The target is a bacterial antitoxin of the YwqK family. Its binding site is a sheet rich in aromatic side chains, bordered by largely acidic loops.

Target sequence: MSQNLKTKQIIILNIFLIGFLFSQTRDYVESVHENGMPKIVTVVKEYKNRIIVLKRTYWYENGQKQKEGTYQNGLWNGKWTYWNKKGVRYAEGQFKNGKLHGTYNWYYDSGKKFKQEEFKDGVRHGKSVQWYDEGWKQIEGEYVDGKRFGKWIFYNDDRSIDVEKLFGEEI

Starting binder, a 67-residue helical minibinder: MTIEERLEKMSYRVQQKIQEAKKEGDEKAIKKLKKRRRKIRRLQKAVFFSDDPDIIIKLLPALEKEQ

Predicted starting complex, target first:
């Protein structure tokens, strides 16, 4: 009884250690600016003499983040975020297989949304909305396969409808 | 860069300036910047609703004035 329990613990520990040895991740300064500050920092996984990139962070020469995101199968995948030199986020979106896929947001310096669009396989597909800095809509409509479709609305800055245009086939 | 992308950037920039003017309580600047924002929106609308392939050429003077 006691011997079997110790044997299971040894086996579990060895499995953990073997997994640790074969599946290590580490940060890697891929490049630097002329002033010596990091330019690209990459999270990698080393396995069977291969380097697999998991994540990259790009930095401005002033030490502020420029953009950051994840990879899958050597391609941009998941959330990617962009900042300006003042450290303020100005864009963020989703990638799948290296292409825009899902919601993409652009921001004012205040953090309020300036624009939001939907993408499918790198192409605008779905809702598109742009806002005034006050937070109400300026332009809205829809894209289908990269082309405007259906009703598109422009708003005055008092929230009233200025004009509408219908795109695509009329029913 | 397309004319639509230029106009969008101009809209973004003027709206950032409106936010800065609001922080400073500068009501005169806010009013002036909102007027400029409305001019940019009219250009965006002109491009958006035009079927004229030469719309860019026709709008160049207004674009340079509002830059």
């Amino acid at each position: 009884m006691s011997q079997n329990l110790k044997t299971k613990q040894i086996i579990i520990l060895n499995i953990f250690l073997i997994g640790f040895l074969f599946s290590q991740t580490r940060d890697y300064v891929e490049s630097v600016h002329e002033n010596g500050m990091p330019k690209i920092v990459t999270v990698v996984k080393e396995y069977k003499n291969r380097i697999i990139v998991l994540k990259r962070t790009y930095w401005y020469e002033n030490g502020q983040k420029q953009k950051e995101g994840t990879y899958q199968n050597g391609l941009w995948n998941g959330k990617w975020t962009y900042w300006n030199k003042k450290g303020v986020r100005y864009a963020e979106g989703q990638f799948k297989n290296g292409k825009l896929h899902g919601t993409y947001n652009w921001y004012y310096d205040s953090g309020k949304k300036f624009k939001q669009e939907e993408f499918k396989d790198g192409v605008r597909h779905g809702k598109s909305v742009q806002w005034y800095d006050e937070g109400w809509k300026q332009i809205e409509g829809e894209y289908v396969d990269g082309k405007r479709f259906g009703k598109w609305i422009f708003y005055n800055d008092d929230r009233s409808i200025d004009v509408e245009k219908l795109f695509g086939e009329e029913i | 860069m397309t004319i639509e992308e230029r106009l969008e950037k101009m809209s973004y920039r003027v709206q950032q300036k409106i936010q800065e003017a609001k922080k400073e309580g500068d009501e005169k600047a806010i009013k002036k910047l909102k007027k400029r924002r409305r001019k940019i929106r009219r250009l965006q609308k002109a491009v958006f609703f035009s079927d004229d392939p030469d719309i860019i050429i026709k709008l160049l003077p207004a674009l340079e004035k509002e830059q």

All structures and binding changes here are computed, not measured. Substitutions are always in the binder, and residues numbered above 100 belong to the target. Each trial builds on the current lead, initially the starting design, and is compared with it.

## Trial 1

The binder's Ser11 grazes the target's Gln130 and Gln138, while Lys22 forms salt bridges with Asp133 and Glu134. Would skipping S11H+K22N mean missing a better binder?

Prediction: No, binding declines sharply. His11 hydrogen-bonds to Gln138, but Gln15 loses its own bond there, and Asn22 keeps neither bridge. Either loss could be responsible.

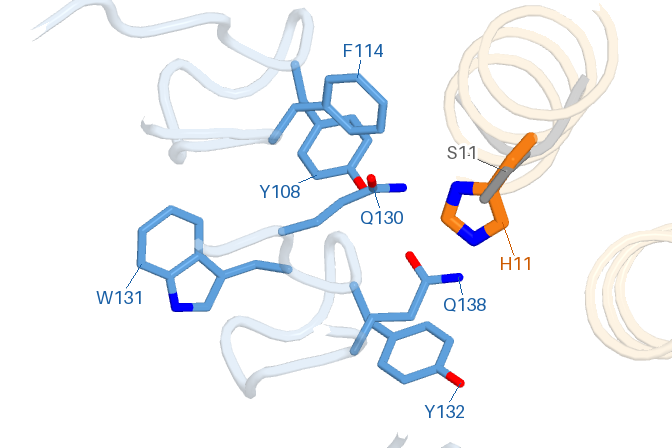
S11H near Gln130 and Gln138, with the old side chain gray, the new one orange and target residues blue. Here and below, any dashes link polar atoms that lie close in one sampled model; the text counts only contacts that most of the models share.

## Trial 2

Gln16 hydrogen-bonds to Asp109, and Arg41 engages Asn156 and Asp162. Does Q16N+R41A impair binding?

Prediction: No, it improves binding and becomes the current lead. Asn16 keeps a bond to the Asp109 backbone, Ala41 makes no lasting contact, and Tyr12 gains packing against Tyr107. These contacts do not readily explain the gain.

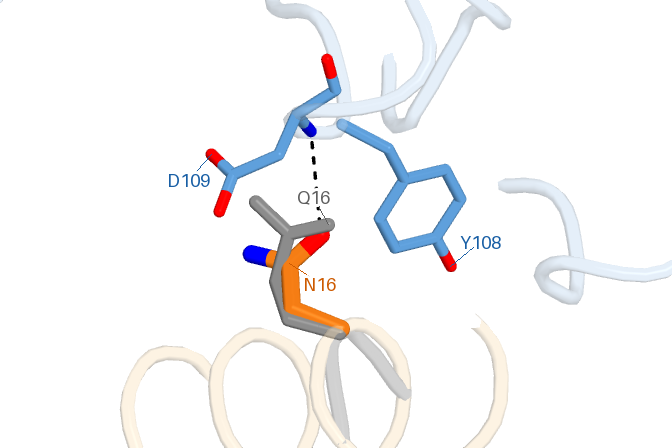
Q16N beside Tyr108 and Asp109.

## Trial 3

Lys22 and Arg37 pair with Asp133 and Glu134, Arg37 also with Asp157. Phe48 lies against Trp152, Phe154 and Phe167, and Phe49 against Val163. What's the verdict on K22R+R37Q+F48M+F49Y?

Prediction: Unfavorable, with much weaker binding. Arg22 keeps its bridges, and Tyr49 reaches Phe167 as Met48 leaves it. Neutral Gln37 loses its salt bridges, a plausible cost among acidic loops.

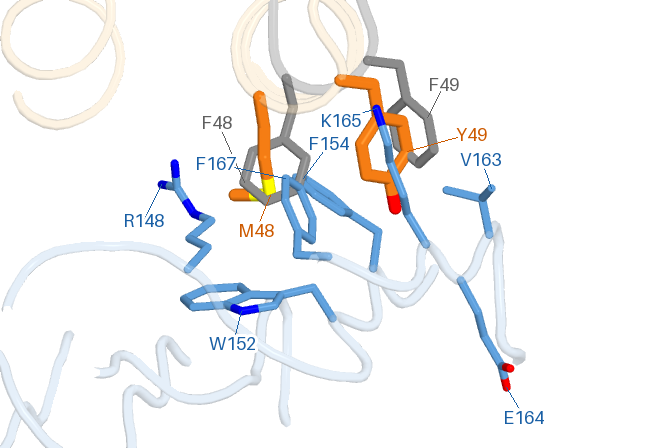
F48M+F49Y near Trp152, Phe154, Val163 and Phe167.

## Trial 4

Tyr12 and Asn16 bond to the backbone of Tyr107 and Asp109, respectively; Lys34 pairs with Glu134, and Lys45 with Asp162. How does Y12R+N16S+K34Y+K45A compare with the current lead?

Prediction: It binds far more weakly. Tyr34 hydrogen-bonds to Glu134, but those backbone bonds and salt bridges disappear, so the damage may be shared.

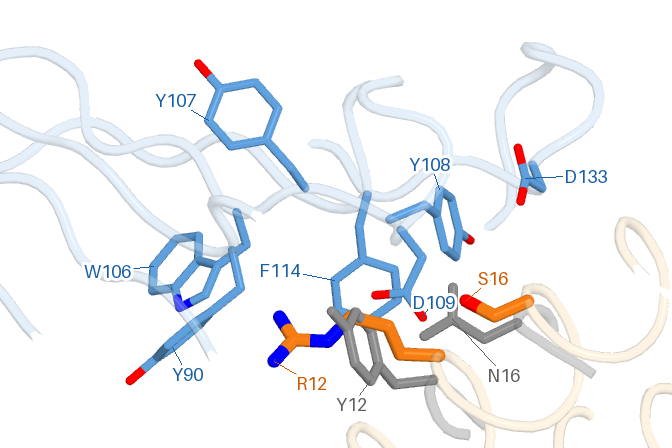
Y12R+N16S near Tyr107, Asp109 and Phe114.

## Trial 5

Ile18 touches Asp133, Lys45 pairs with Asp162, and Phe48 and Phe49 cover the patch around Phe154 and Val163. Does I18P+K45R+F48L+F49L strengthen binding?

Prediction: No, binding gets much weaker. Arg45 preserves the bridge, while the leucines cover less surface. Pro18, lacking a backbone amide hydrogen, may distort the first helix.

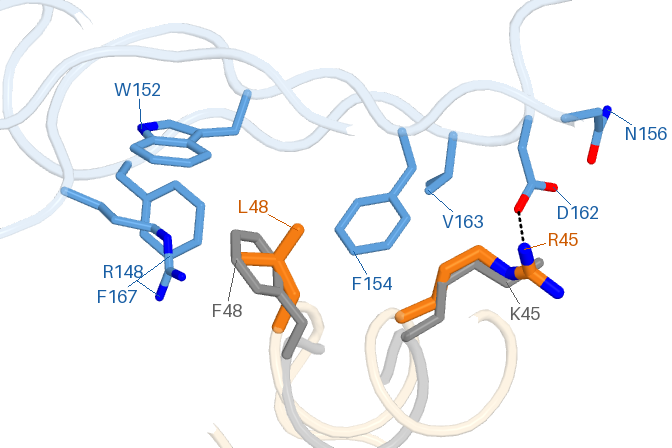
K45R+F48L near Arg148, Phe154 and Asp162.

## Trial 6

Asn16 bonds to Asp109, and Lys22 bridges Asp133 and Glu134. Would dropping N16A+K22Q cost us a better binder?

Prediction: No, binding falls steeply. Ala16 loses contact and Gln22 only skims the acidic pair. Together with trial 1, this suggests that positive charge matters at position 22.

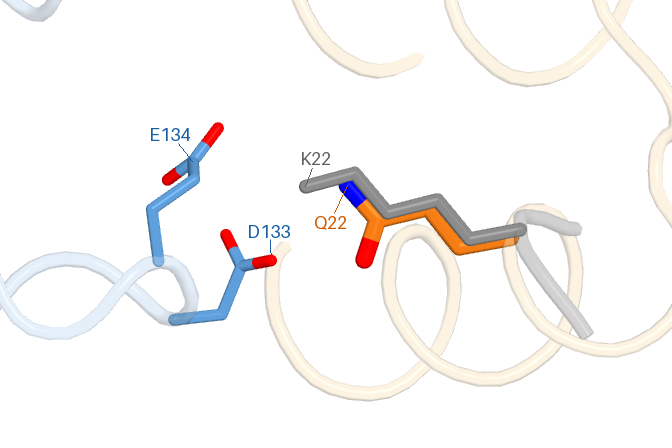
K22Q beside Asp133 and Glu134.

## Trial 7

Asn16 holds the Asp109 backbone, while Arg38 pairs with Asp157. Does N16L+R38D impair binding?

Prediction: Yes, severely. Leu16 rests against Tyr108 and Asp109 without a hydrogen bond, and Asp38 brings negative charge close to Asp157, probably turning attraction into repulsion.

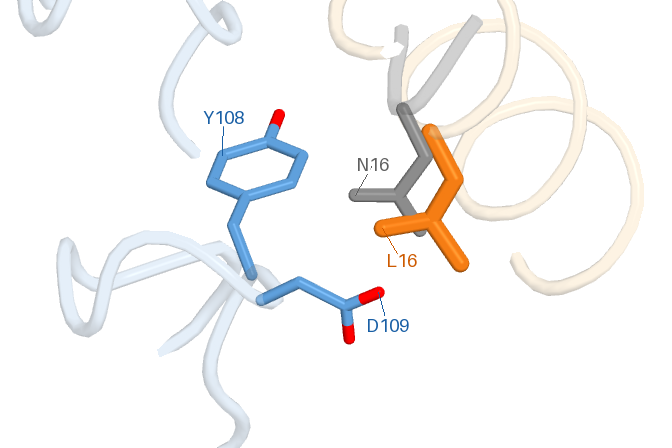
N16L beside Tyr108 and Asp109.

## Trial 8

Glu4 pairs with Arg148 and Glu8 with Lys115, while Gln19 and Arg37 both meet Asp133. What's the verdict on E4D+E8W+Q19R+R37K?

Prediction: Unfavorable, with far weaker binding. Asp4 keeps its bridge and Trp8 reaches Trp106. Arg19 pairs with Asp133 but approaches positive Lys112, while Lys37 and Lys22 both lose Asp133. A disturbed charge network is a likely cause.

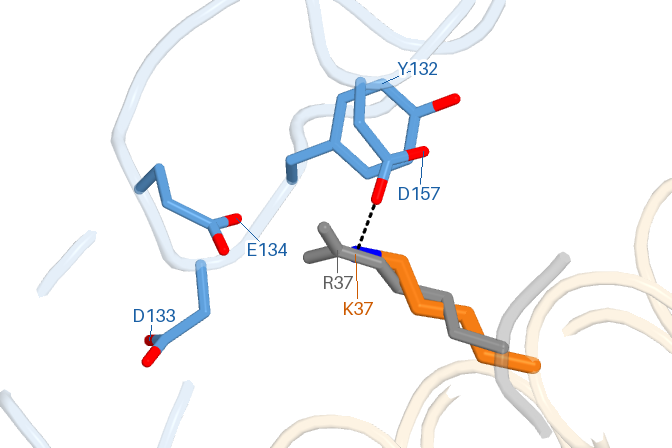
R37K among Tyr132, Asp133, Glu134 and Asp157.

## Trial 9

Glu4 pairs with Arg148, and Gln15 hydrogen-bonds to Tyr108, Gln138 and the Asp133 backbone. Does E4K+Q15R strengthen binding?

Prediction: No, it weakens binding greatly. The binder cannot be placed reliably, so its contacts are unknown. Lys4 might repel Arg148, or Arg15 might be too large for its site.

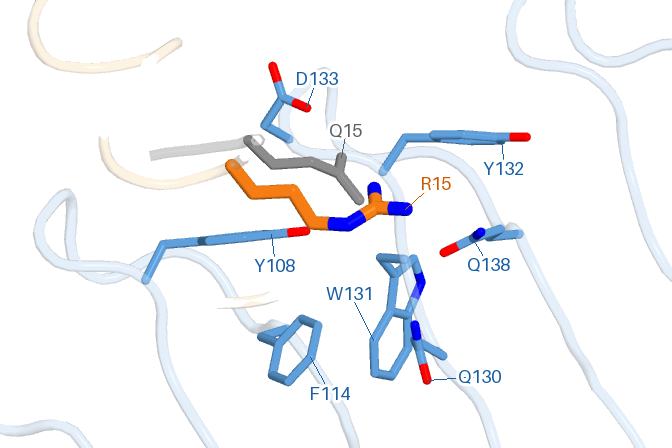
Q15R near Tyr108, Asp133 and Gln138.

## Trial 10

Glu8 touches Phe114 and pairs with Lys115; Ile18 rests on Asp133. How does E8T+I18M compare with the current lead?

Prediction: It binds about equally and is not carried forward. Thr8 still touches Phe114, and Met18 touches Asp133. The lost Lys115 bridge appears dispensable.

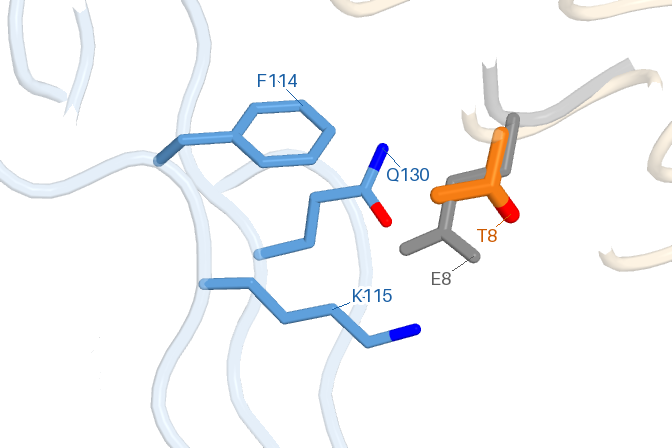
E8T near Phe114 and Lys115.

## Trial 11

Ser11 grazes Gln138, Tyr12 lies against Tyr107, Tyr108 and Phe114, Gln19 meets Asp133, and Phe49 spans Val163 to Lys165. Would omitting S11T+Y12I+Q19N+F49K mean missing a better binder?

Prediction: No, binding drops sharply. Thr11 and Ile12 touch Phe114, but the Tyr107 backbone bond is gone, and Asn19 and Lys49 scarcely reach the target. Lost aromatic packing probably contributes.

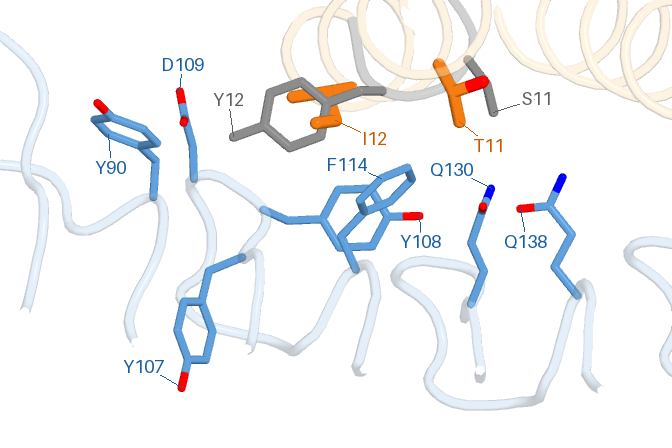
S11T+Y12I near Tyr107, Tyr108 and Phe114.

## Trial 12

Glu8 contacts Phe114 and Lys115, while Gln15 bonds to Tyr108, Asp133 and Gln138. Does E8A+Q15Y impair binding?

Prediction: Yes, greatly. No dependable bound arrangement emerges. A bulky ring at position 15 may not fit where the amide makes its hydrogen bonds.

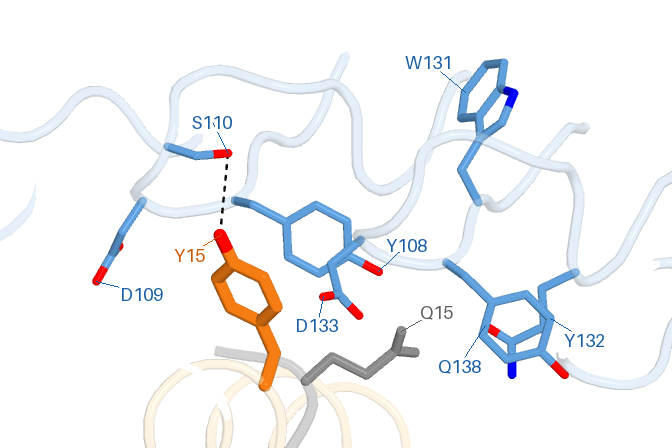
Q15Y near Tyr108, Tyr132 and Gln138.

## Trial 13

Glu8 pairs with Lys115, and Phe48 contacts Arg148, Trp152, Phe154 and Phe167. What's the verdict on E8A+F48L?

Prediction: Indifferent, with no real change, so the current lead stays. Ala8 makes little contact, and Leu48 retains only Arg148 and Phe167, though a new bridge from Asp51 to Lys165 may compensate. Tolerance of Ala8 here points to Tyr15 as the problem in trial 12.

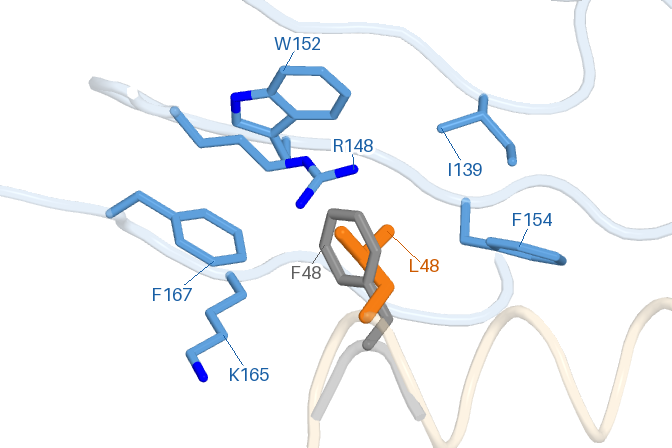
F48L near Arg148, Phe154 and Phe167.

## Trial 14

Glu4 pairs with Arg148, and Tyr12 nestles against Tyr107, Tyr108 and Phe114. How does E4Q+Y12D compare with the current lead?

Prediction: It binds far more weakly, with no trustworthy placement. A small, charged aspartate probably suits these aromatics poorly, although neutralizing Glu4 may also hurt.

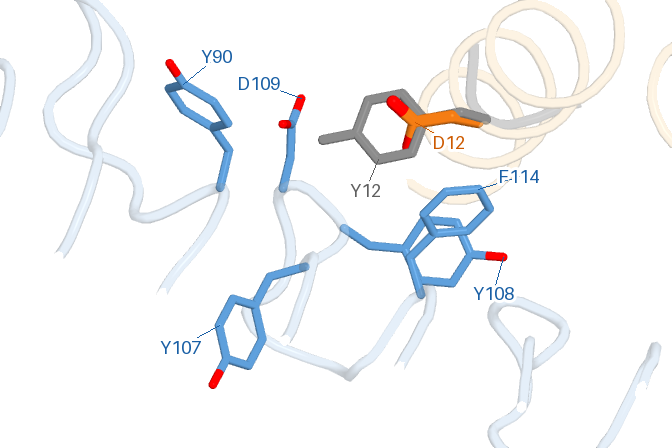
Y12D near Tyr107, Tyr108 and Phe114.

## Trial 15

Glu8 meets Phe114 and Lys115, Lys22 bridges Asp133 and Glu134, Phe48 covers the aromatics beside Arg148, and Pro61 in the third helix makes no lasting contact. Does E8T+K22R+F48A+P61A strengthen binding?

Prediction: Yes, and it becomes the current lead. Thr8 contacts Trp106 and Phe114, and Arg22 keeps both bridges while adding packing against Glu134. Ala48 touches only Arg148, perhaps making room for Phe49, which now reaches Phe167. No substitution can be credited alone.

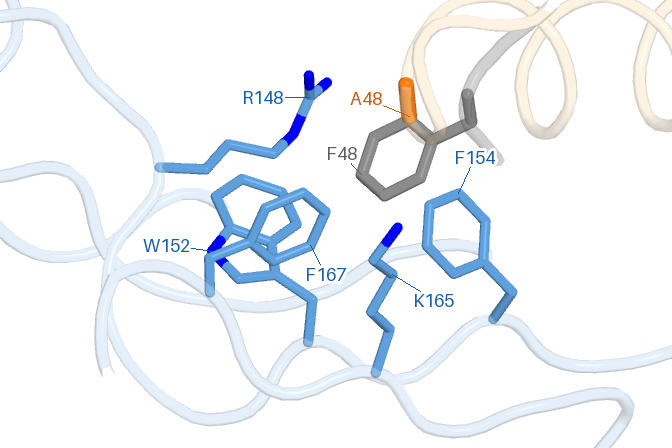
F48A near Arg148, Trp152, Phe154 and Phe167.

## Trial 16

Gln15 bonds to Tyr108, Asp133 and Gln138, while Val47 has no stable target partner. Would leaving out Q15N+V47A cost us a better binder?

Prediction: No, it binds about the same and is set aside. Asn15 keeps the bonds to Tyr108 and Asp133, and Gln44 picks up Gln138, so a shorter amide seems sufficient.

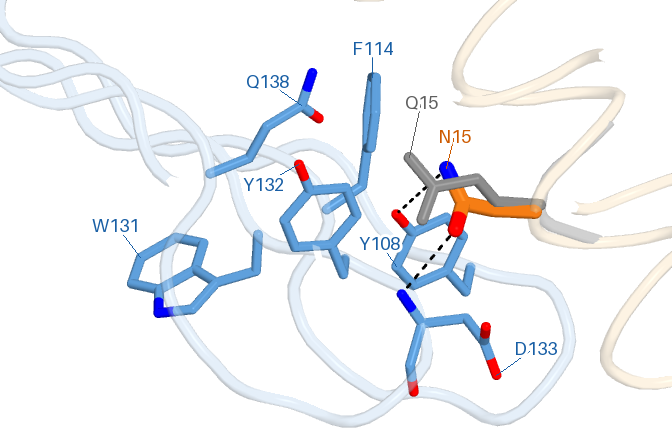
Q15N near Tyr108, Asp133 and Gln138.

## Trial 17

Tyr12 sits among Trp106, Tyr107, Tyr108 and Phe114, Arg37 and Arg38 pair with the acidic loops, and Ala48 touches Arg148. Does Y12H+R37Q+R38S+A48V impair binding?

Prediction: Yes, badly. His12 keeps the Tyr107 backbone bond but packs only against Phe114, and both arginines' bridges vanish. These losses apparently outweigh the added packing of Val48.

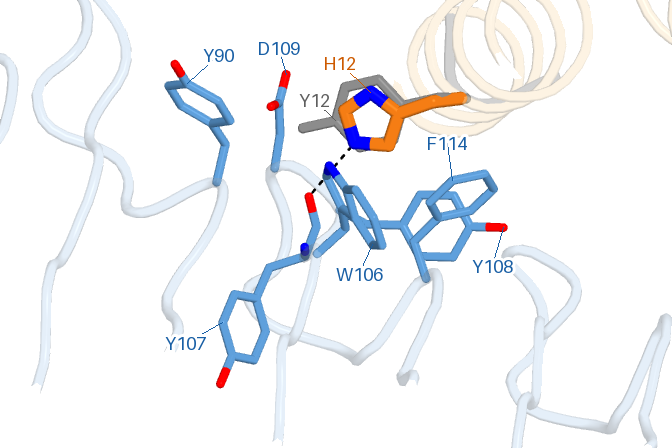
Y12H among Trp106, Tyr107, Tyr108 and Phe114.

## Trial 18

Gln19 contacts Tyr108 and Asp133, Gln44 brushes Ile139, Lys45 pairs with Asp162, and Ala48 touches Arg148. What's the verdict on Q19I+Q44I+K45M+A48L?

Prediction: Unfavorable, with weaker binding. Ile19 adds Ser110 and Leu48 adds Phe154, while Ile44 stays marginal. Met45 retains its packing but not the salt bridge, which may explain the decline.

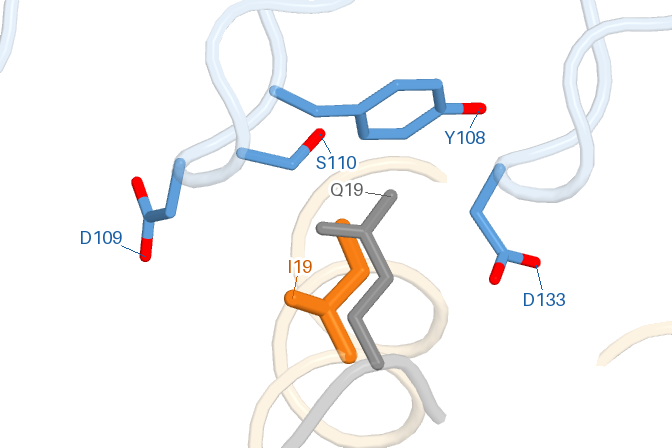
Q19I near Tyr108, Ser110 and Asp133.

## Trial 19

Gln15 bonds to Tyr108, Asp133 and Gln138, and Phe49 covers Phe154, Val163, Lys165 and Phe167. How does Q15N+F49I compare with the current lead?

Prediction: It binds much the same and is not adopted. Asn15 behaves as before, and Ile49 retains Phe154 and Lys165. New hydrogen bonds from Ser11 and Gln44 may offset the lost contacts.

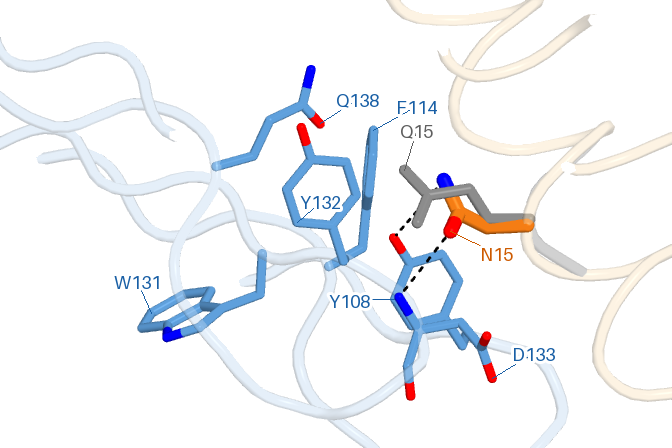
Q15N beside Tyr108, Tyr132 and Asp133.

## The final design

The best design comes from trial 15 and carries E8T+Q16N+K22R+R41A+F48A+P61A. It is predicted to bind far better than the start, with a confidently modelled interface.

Final sequence: MTIEERLTKMSYRVQNKIQEARKEGDEKAIKKLKKRRRKIARLQKAVAFSDDPDIIIKLLAALEKEQ

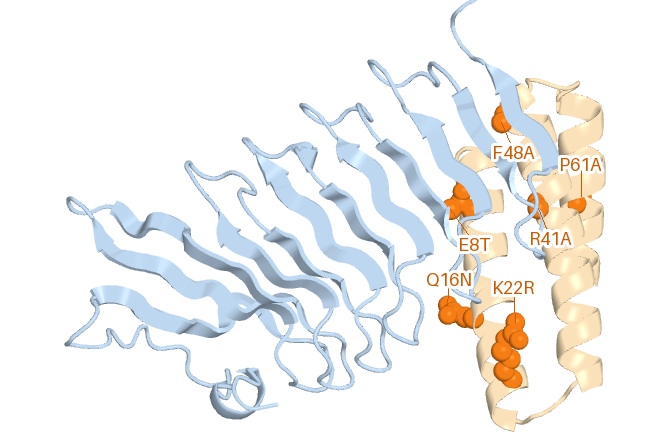
The final complex, with the target pale blue, the binder pale orange and substituted side chains as orange spheres.

## What this target wants

On the first helix, the predictions favor tyrosine at 12, combining aromatic packing with a backbone hydrogen bond, glutamine or asparagine at 15, and asparagine at 16. They also favor complementary charges: arginine or lysine at 22, Lys34, Arg37 and Arg38 facing the acidic loops, Lys45 facing Asp162, and Glu4 facing Arg148. Because substitutions always come in groups, these individual roles remain inferences.

Positions 8, 41 and 48 can be small, while 49 seems to suit a hydrophobic side chain. The predictions argue against bulky residues at 15, replacing Tyr12, proline within the first helix, and neutralizing or reversing the charges that face Asp133, Glu134 and Asp157.